# Minibinder variants against a DUF6294 protein

The target is a DUF6294 domain-containing protein from Pseudonocardiaceae bacterium YIM PH 21723. Its site consists mostly of β-strands, with aromatic, aliphatic and charged side chains.

Target sequence: MRHRFAIASTVAGLIMACVPPAAQAAPVVATMQATCAGRDSCVFVADRDYHAGDCTMFHGASWTLRTGRMVFEGTVTSSDDNDRWEMVVELLNEGGAVLGRVHNPDNLDERFVKQLPNNEDRYFWQAFGSFDNSWYQQTHTIQIRNKC

Starting binder, 93 residues: DDDDDDVVVVLTANEVINLDNLDDFDGDDDDKKSKQRLILRQLIFDPKYSLKQIKKLYRKLGFHDRDYFNYLKRRYYRYRRFERRYRRRLRRQ

Predicted complex (target, then binder):
Amino acid sequence: MRHRFAIASTVAGLIMACVPPAAQAAPVVATMQATCAGRDSCVFVADRDYHAGDCTMFHGASWTLRTGRMVFEGTVTSSDDNDRWEMVVELLNEGGAVLGRVHNPDNLDERFVKQLPNNEDRYFWQAFGSFDNSWYQQTHTIQIRNKC
Amino acid sequence: DDDDDDVVVVLTANEVINLDNLDDFDGDDDDKKSKQRLILRQLIFDPKYSLKQIKKLYRKLGFHDRDYFNYLKRRYYRYRRFERRYRRRLRRQ
């Protein structure tokens, strides 16, 4: 499934295209100041549900970056039994270049994994990662690669 | 599609949240409360804020759900445990 463009468009397009004027002003300001530079923490939030295979990550999922550390929190489900969500998180600079991947200290291949044993159950997923702190101030976007 | 099994999500950083302007969120009450809940979740990971300060803000914003606050409290302590482990790993390296 190749849906990179649709997912990126949904985040930006949903906020910019259809919201009242006051809401549009906030996203525009955030875009102009969009790197993590000068922030004690830098937060990225799924503003809609995201799907991978039979699985769904519900809106409100968040990736929070602080000084070389990442906290992910989200809720996931699957319409199938015995599924497994695999997630890779990459930090991108303002030009879209990959600065690096967030390291999972518990997994050498840098993937974060959540087991979804029962269909239709909702699973809270909290994951902690680390990254080279020199990337923090340059980070503009995150790219999450999902397989389920 | 073998190499295209990944579903890629690209997110831009959300607006920096100013605690002095928490009431300035636009939109209906559900949208405002969703943004306020996001702020509360961010604060539990910020070392400048104690759980007592977060509880005070929680009530100031009009939230009364004890179960949701207990959820925030569990995340607060879980993160503090991770933070301690992370610092120990850095010292070992």

Nothing here is measured: all structures and binding effects are computational predictions. Every substitution is in the binder, and each variant is made from and compared with the template, the best design so far.

## The first and third helices

Once aspartate 5 to asparagine, aspartate 26 to tyrosine, glutamine 42 to leucine and proline 47 to tyrosine are introduced, the binder is predicted to grip more loosely than the template. Of these, only Gln42 has a firm contact, against target Val43. The variant has no reliable pose, so the cause stays open.

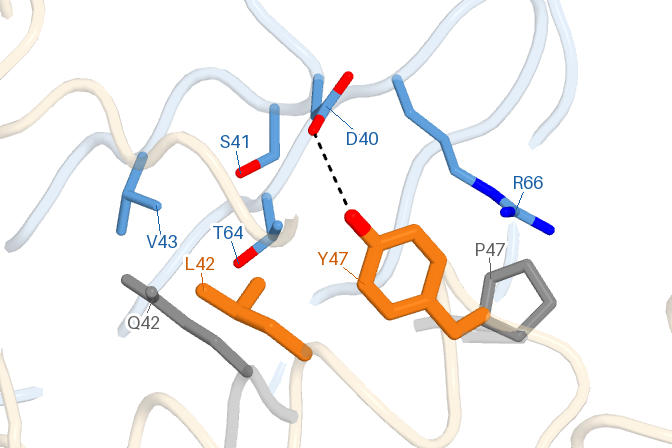
Glutamine 42 to leucine and proline 47 to tyrosine near target Asp40, Val43 and Arg66, with old side chains gray, new ones orange and target residues blue. Dashes in these pictures mark polar contacts in a single prediction; the text follows the consensus of the predictions, so the two can differ.

Arginine 41 to histidine with phenylalanine 82 to leucine may render the binder less potent, by prediction. In the template, Arg41 hydrogen-bonds to the backbone of target Gly60, and Phe82 rests on target Arg69 and Phe128. The placement becomes uncertain; lost reach or lost aromatic surface could be responsible.

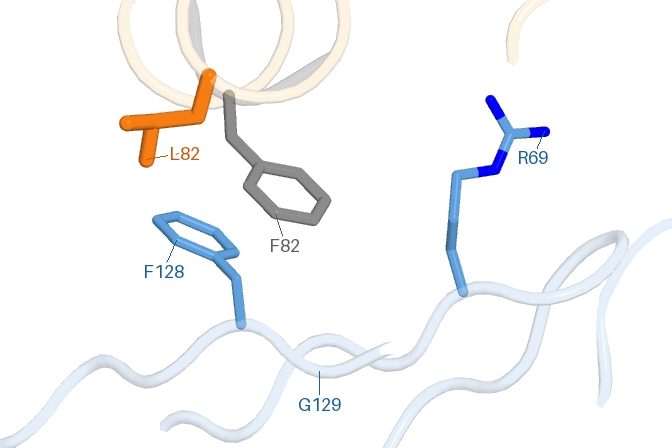
Phenylalanine 82 to leucine, overlaid on the template's pose, with target Arg69, Phe128 and Gly129.

## The loop after the binder's strand, and other contacts

Aspartate 3 to tyrosine, asparagine 14 to methionine, valine 16 to glycine and tyrosine 79 to phenylalanine leave an equally good predicted binder. The pose shifts, but Met14 retains the backbone bonds to target Arg39 and Val43, and Phe79 still covers target Val71 and Phe128. Gly16 nearly loses target Arg39, and Tyr3 only grazes the surface. The template stays.

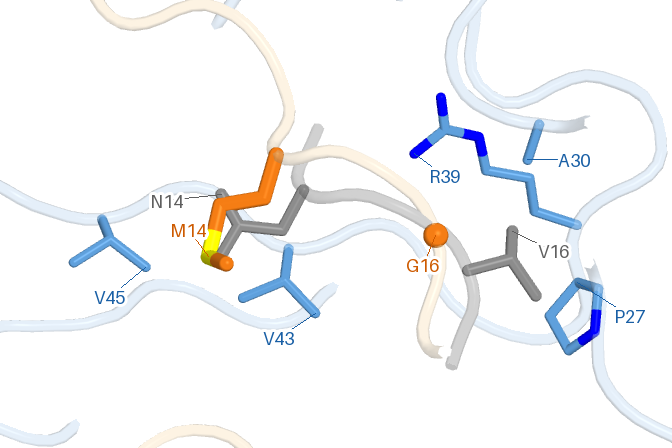
Asparagine 14 to methionine and valine 16 to glycine beside target Arg39, Val43 and Val45.

Basically, valine 16 to leucine with arginine 78 to aspartate pushes predicted binding nowhere. Leu16 meets target Arg39 as valine does. Asp78 gives up arginine's hydrogen bond to target Gln126 and most of its packing, suggesting these are dispensable here. Neither is kept.

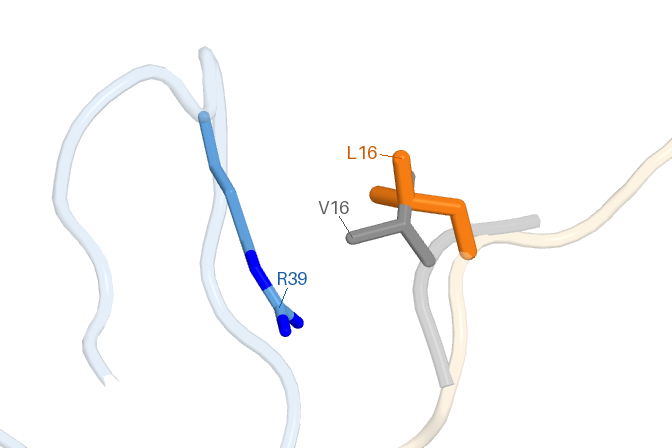
Valine 16 to leucine beside target Arg39.

With valine 7 to threonine, glutamine 42 to glutamate, arginine 75 to aspartate and phenylalanine 82 to leucine, the modelled grip is looser. No dependable pose emerges. The template's Val7 lies against target Ala52, and its Arg75 forms a salt bridge with target Glu73. Aspartate could make that pairing repulsive, though Leu82, seen in an earlier loss, is also suspect.

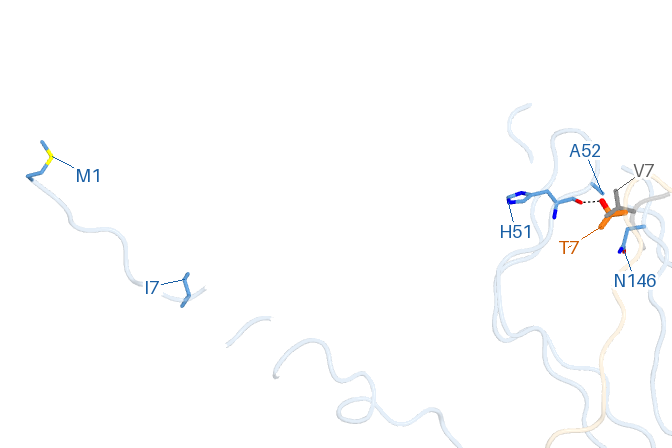
Valine 7 to threonine near target His51, Ala52 and Asn146.

Valine 16 to proline with aspartate 30 to lysine is predicted to render the binder more potent. Pro16 keeps the contact with target Arg39, and position 30 has no lasting contact either way. Proline may stiffen the loop, but the contacts do not explain the gain. This becomes the template.

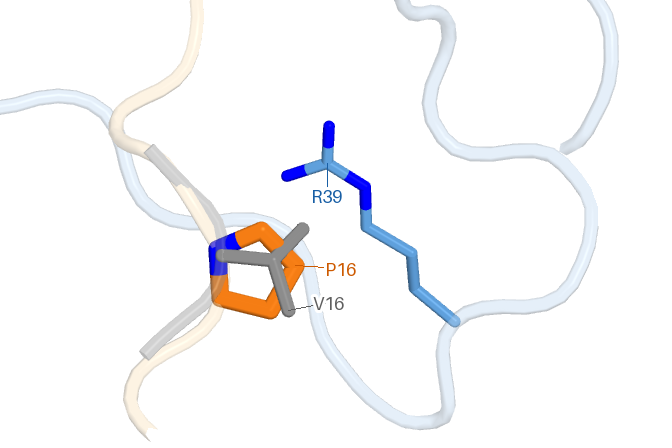
Valine 16 to proline next to target Arg39.

## The paired strand and the flanking helices

Leucine 11 to aspartate, alanine 13 to valine, phenylalanine 45 to tyrosine and arginine 85 to tyrosine leave a weaker predicted binder. Its pose is unresolved. The template's Leu11 sits among target Phe44, Trp63, Ile142 and Ile144, where burying a charge should be costly. Arg85's salt bridge to target Asp106 is also forfeited, so blame cannot be assigned.

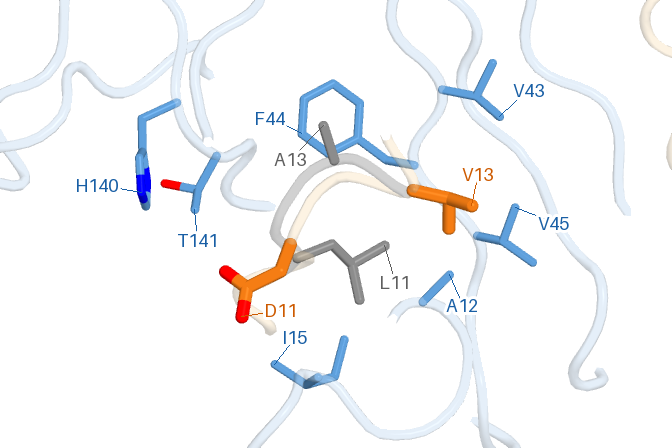
Leucine 11 to aspartate and alanine 13 to valine near target Phe44, Val45 and His140.

Valine 8 to threonine, tyrosine 68 to aspartate and leucine 90 to glutamine push predicted binding sharply upward. Gln90 hydrogen-bonds to target Asn133, where leucine makes no steady contact. Thr8, still β-branched and suited to a strand, keeps target Gln143 but releases Arg145, while binder Asp6 and Val7 gain packing. Position 68 stays off the interface. No single substitution can be credited, and all three enter the template.

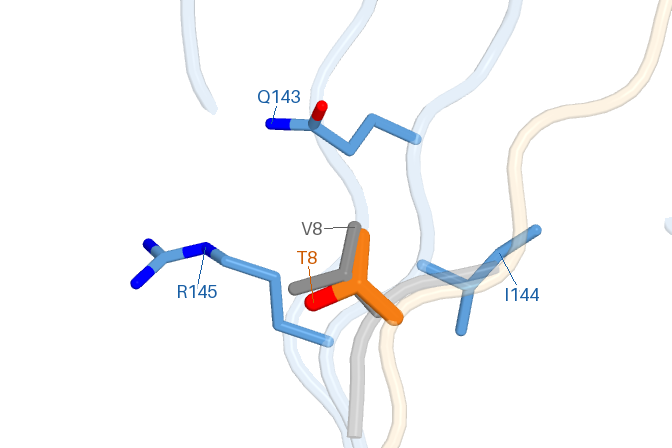
Valine 8 to threonine alongside target Gln143, Ile144 and Arg145.

Once valine 9 to isoleucine, serine 34 to leucine, glutamine 36 to lysine and phenylalanine 45 to tryptophan are made, the binder is expected to grip more tightly. Like phenylalanine, Trp45 touches target Thr64 and Val71, but its larger ring leaves target Glu73 and spreads over Arg66, Arg69 and Met70. Binder Tyr79 gains a hydrogen bond to that glutamate. Leu34 reaches target Gly60, Ile9 preserves packing on target Tyr50 and Ile144, and Lys36 makes no steady contact. Broader nonpolar coverage plausibly helps. This is the new template.

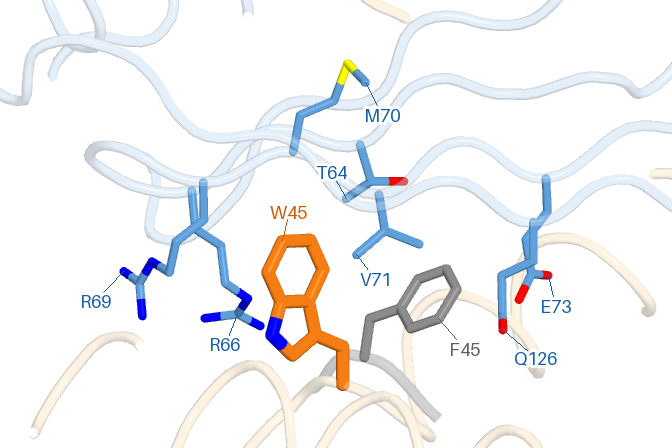
Phenylalanine 45 to tryptophan among target Thr64, Arg66, Arg69, Met70, Val71 and Glu73.

## Polar contacts along the helices

Alanine 13 to proline with arginine 41 to leucine may make the binder less potent, as modelled. Pro13 adds target Cys42 to its Phe44 contact. Leu41 packs on target Val43 and Ser62, but cannot replace arginine's hydrogen bonds to target Gly60 and Ser62 or its salt bridge with Glu73. That lost network is the likelier cause.

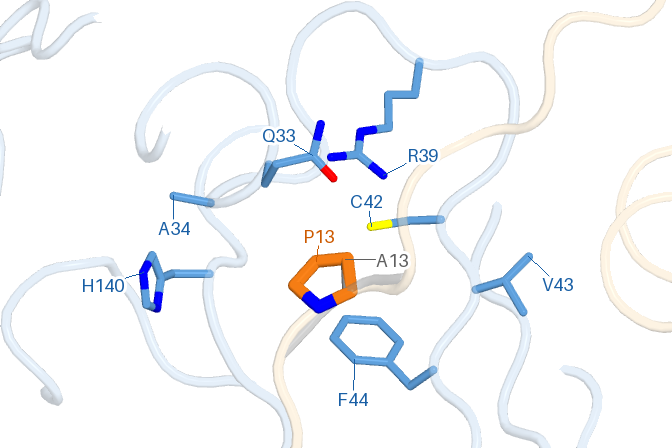
Alanine 13 to proline near target Cys42, Val43 and Phe44.

Glutamate 15 to valine with glutamine 90 to leucine leaves a weaker binder in the prediction. Position 15 has no steady contact before or after. Leu90 only brushes target Asn133, losing the hydrogen bond, and binder Asn14 loses its bond to the backbone of target Val45. This supports glutamine at 90 without isolating it.

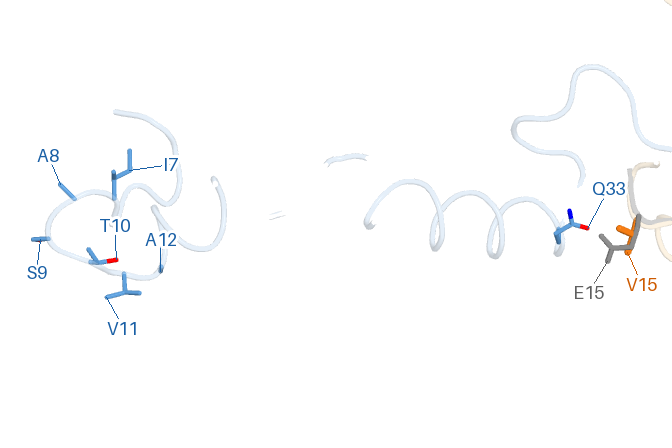
Glutamate 15 to valine near target Ile7 through Ala12 and Gln33.

Tyrosine 71 to asparagine, tyrosine 79 to phenylalanine, glutamate 83 to methionine and arginine 89 to lysine push computed binding steeply downward. Asn71 loses target Phe124, Phe79 cannot hydrogen-bond to target Glu73, and Met83 touches target Arg69 without the salt bridge. Lys89 drops already faint contacts, and binder Trp45 loses part of its footprint. Phe79 appeared in a neutral variant before that hydrogen bond formed, so context or the accompanying substitutions probably matter.

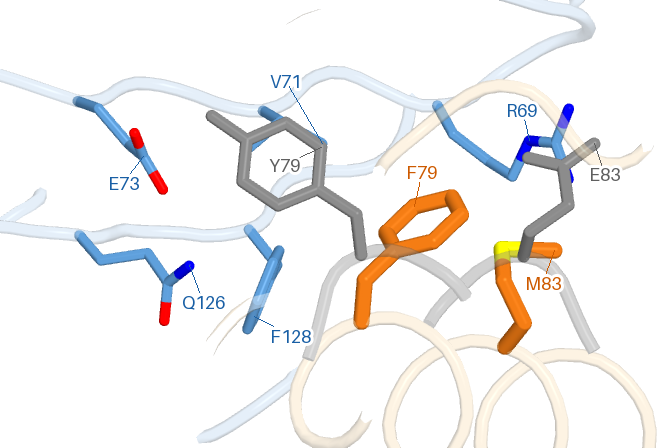
Tyrosine 79 to phenylalanine and glutamate 83 to methionine facing target Arg69, Val71, Glu73 and Phe128.

## Around the target's phenylalanines

With aspartate 4 to glutamate, leucine 11 to phenylalanine, alanine 13 to valine and phenylalanine 82 to methionine, the predicted grip is far looser. Glu4 merely skims target Lys147, and Phe11 keeps leucine's partners. Val13 gains contacts, including a backbone bond to target His140, but binder Asn14 detaches from target Val43 and Val45. Met82 retains only target Phe128, losing Arg69, Val71 and Pro105. A displaced loop and thinner helix packing may both contribute.

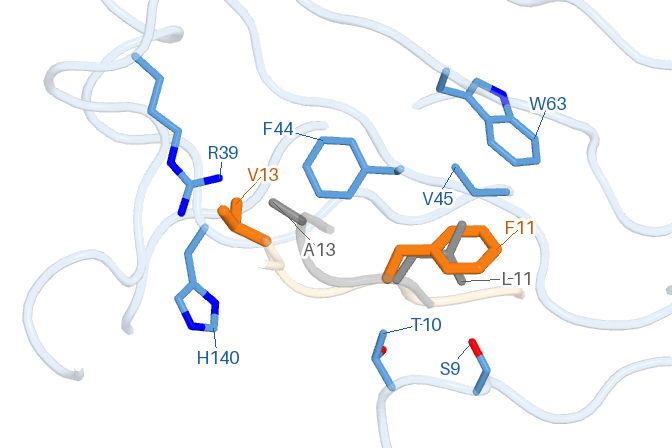
Leucine 11 to phenylalanine and alanine 13 to valine near target Phe44, Trp63 and His140.

Alanine 13 to proline with tyrosine 86 to phenylalanine may leave the binder equally potent, by computation. Pro13 again touches target Cys42 and Phe44. Phe86 still packs on target Gly68 and Arg69, while losing hydrogen bonds to target Thr67 and Asn133, so the hydroxyl seems expendable. Proline's apparent tolerance also points to Leu41 as the earlier liability. The template is unchanged.

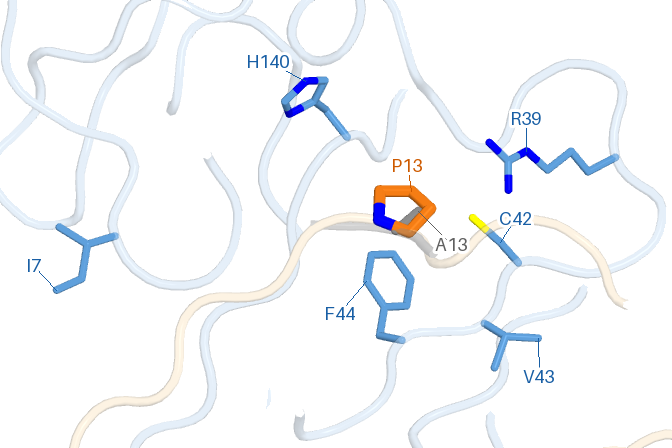
Alanine 13 to proline with target Arg39, Cys42, Phe44 and His140.

Valine 10 to phenylalanine, asparagine 14 to aspartate, tyrosine 79 to histidine and phenylalanine 82 to tyrosine leave a much weaker predicted binder. Phe10 gains packing on target Leu92, Thr141 and Gln143, but Asp14 loses the bond to target Val45's backbone. His79 abandons target Val71 and Glu73 for Phe128. Tyr82 hydrogen-bonds to target Gly129 while losing Val71 and Pro105, and binder Trp45 again loses coverage. The new contacts apparently fail to compensate.

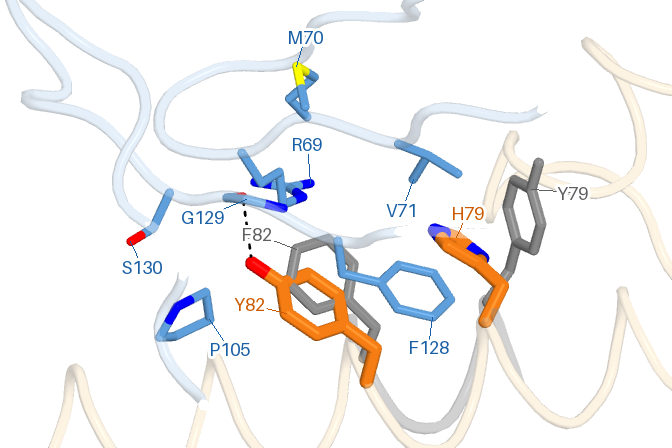
Phenylalanine 82 to tyrosine and tyrosine 79 to histidine around target Arg69, Val71, Pro105, Phe128 and Gly129.

## What the target favors

The best design is the template that introduced Trp45, with far better predicted binding than the start and a confidently modelled interface. It carries Thr8, Ile9, Pro16, Lys30, Leu34, Lys36, Trp45, Asp68 and Gln90.

Final sequence: DDDDDDVTIVLTANEPINLDNLDDFDGDDKDKKLKKRLILRQLIWDPKYSLKQIKKLYRKLGFHDRDDFNYLKRRYYRYRRFERRYRRRQRRQ

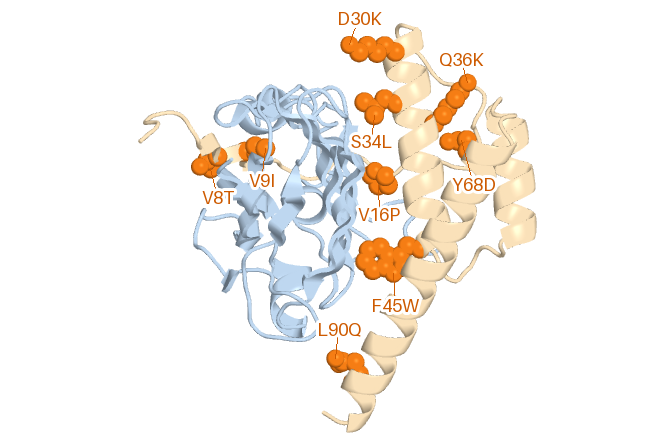
The final complex, target pale blue and binder pale orange, with side chains that differ from the start as orange spheres.

The predictions favor a binder strand whose aliphatic residues at 7, 9 and 11 pair by backbone with target Asn146, Ile144 and Ile142, followed by a loop anchored through Asn14. On the helices, they favor aromatics at 45, 79 and 82 around target Val71, with further rings at 71 and 86. The preferred polar partners are binder Arg41, Arg75 and Tyr79 for target Glu73, binder Glu83 for target Arg69, and binder Gln90 for target Asn133.

Because substitutions come in groups, the cautions are inferences. The predictions argue against a charge at 11, valine at 13, replacing Phe82, and stripping the polar partners from target Glu73 or Arg69. Positions 16 and 78 appear more forgiving.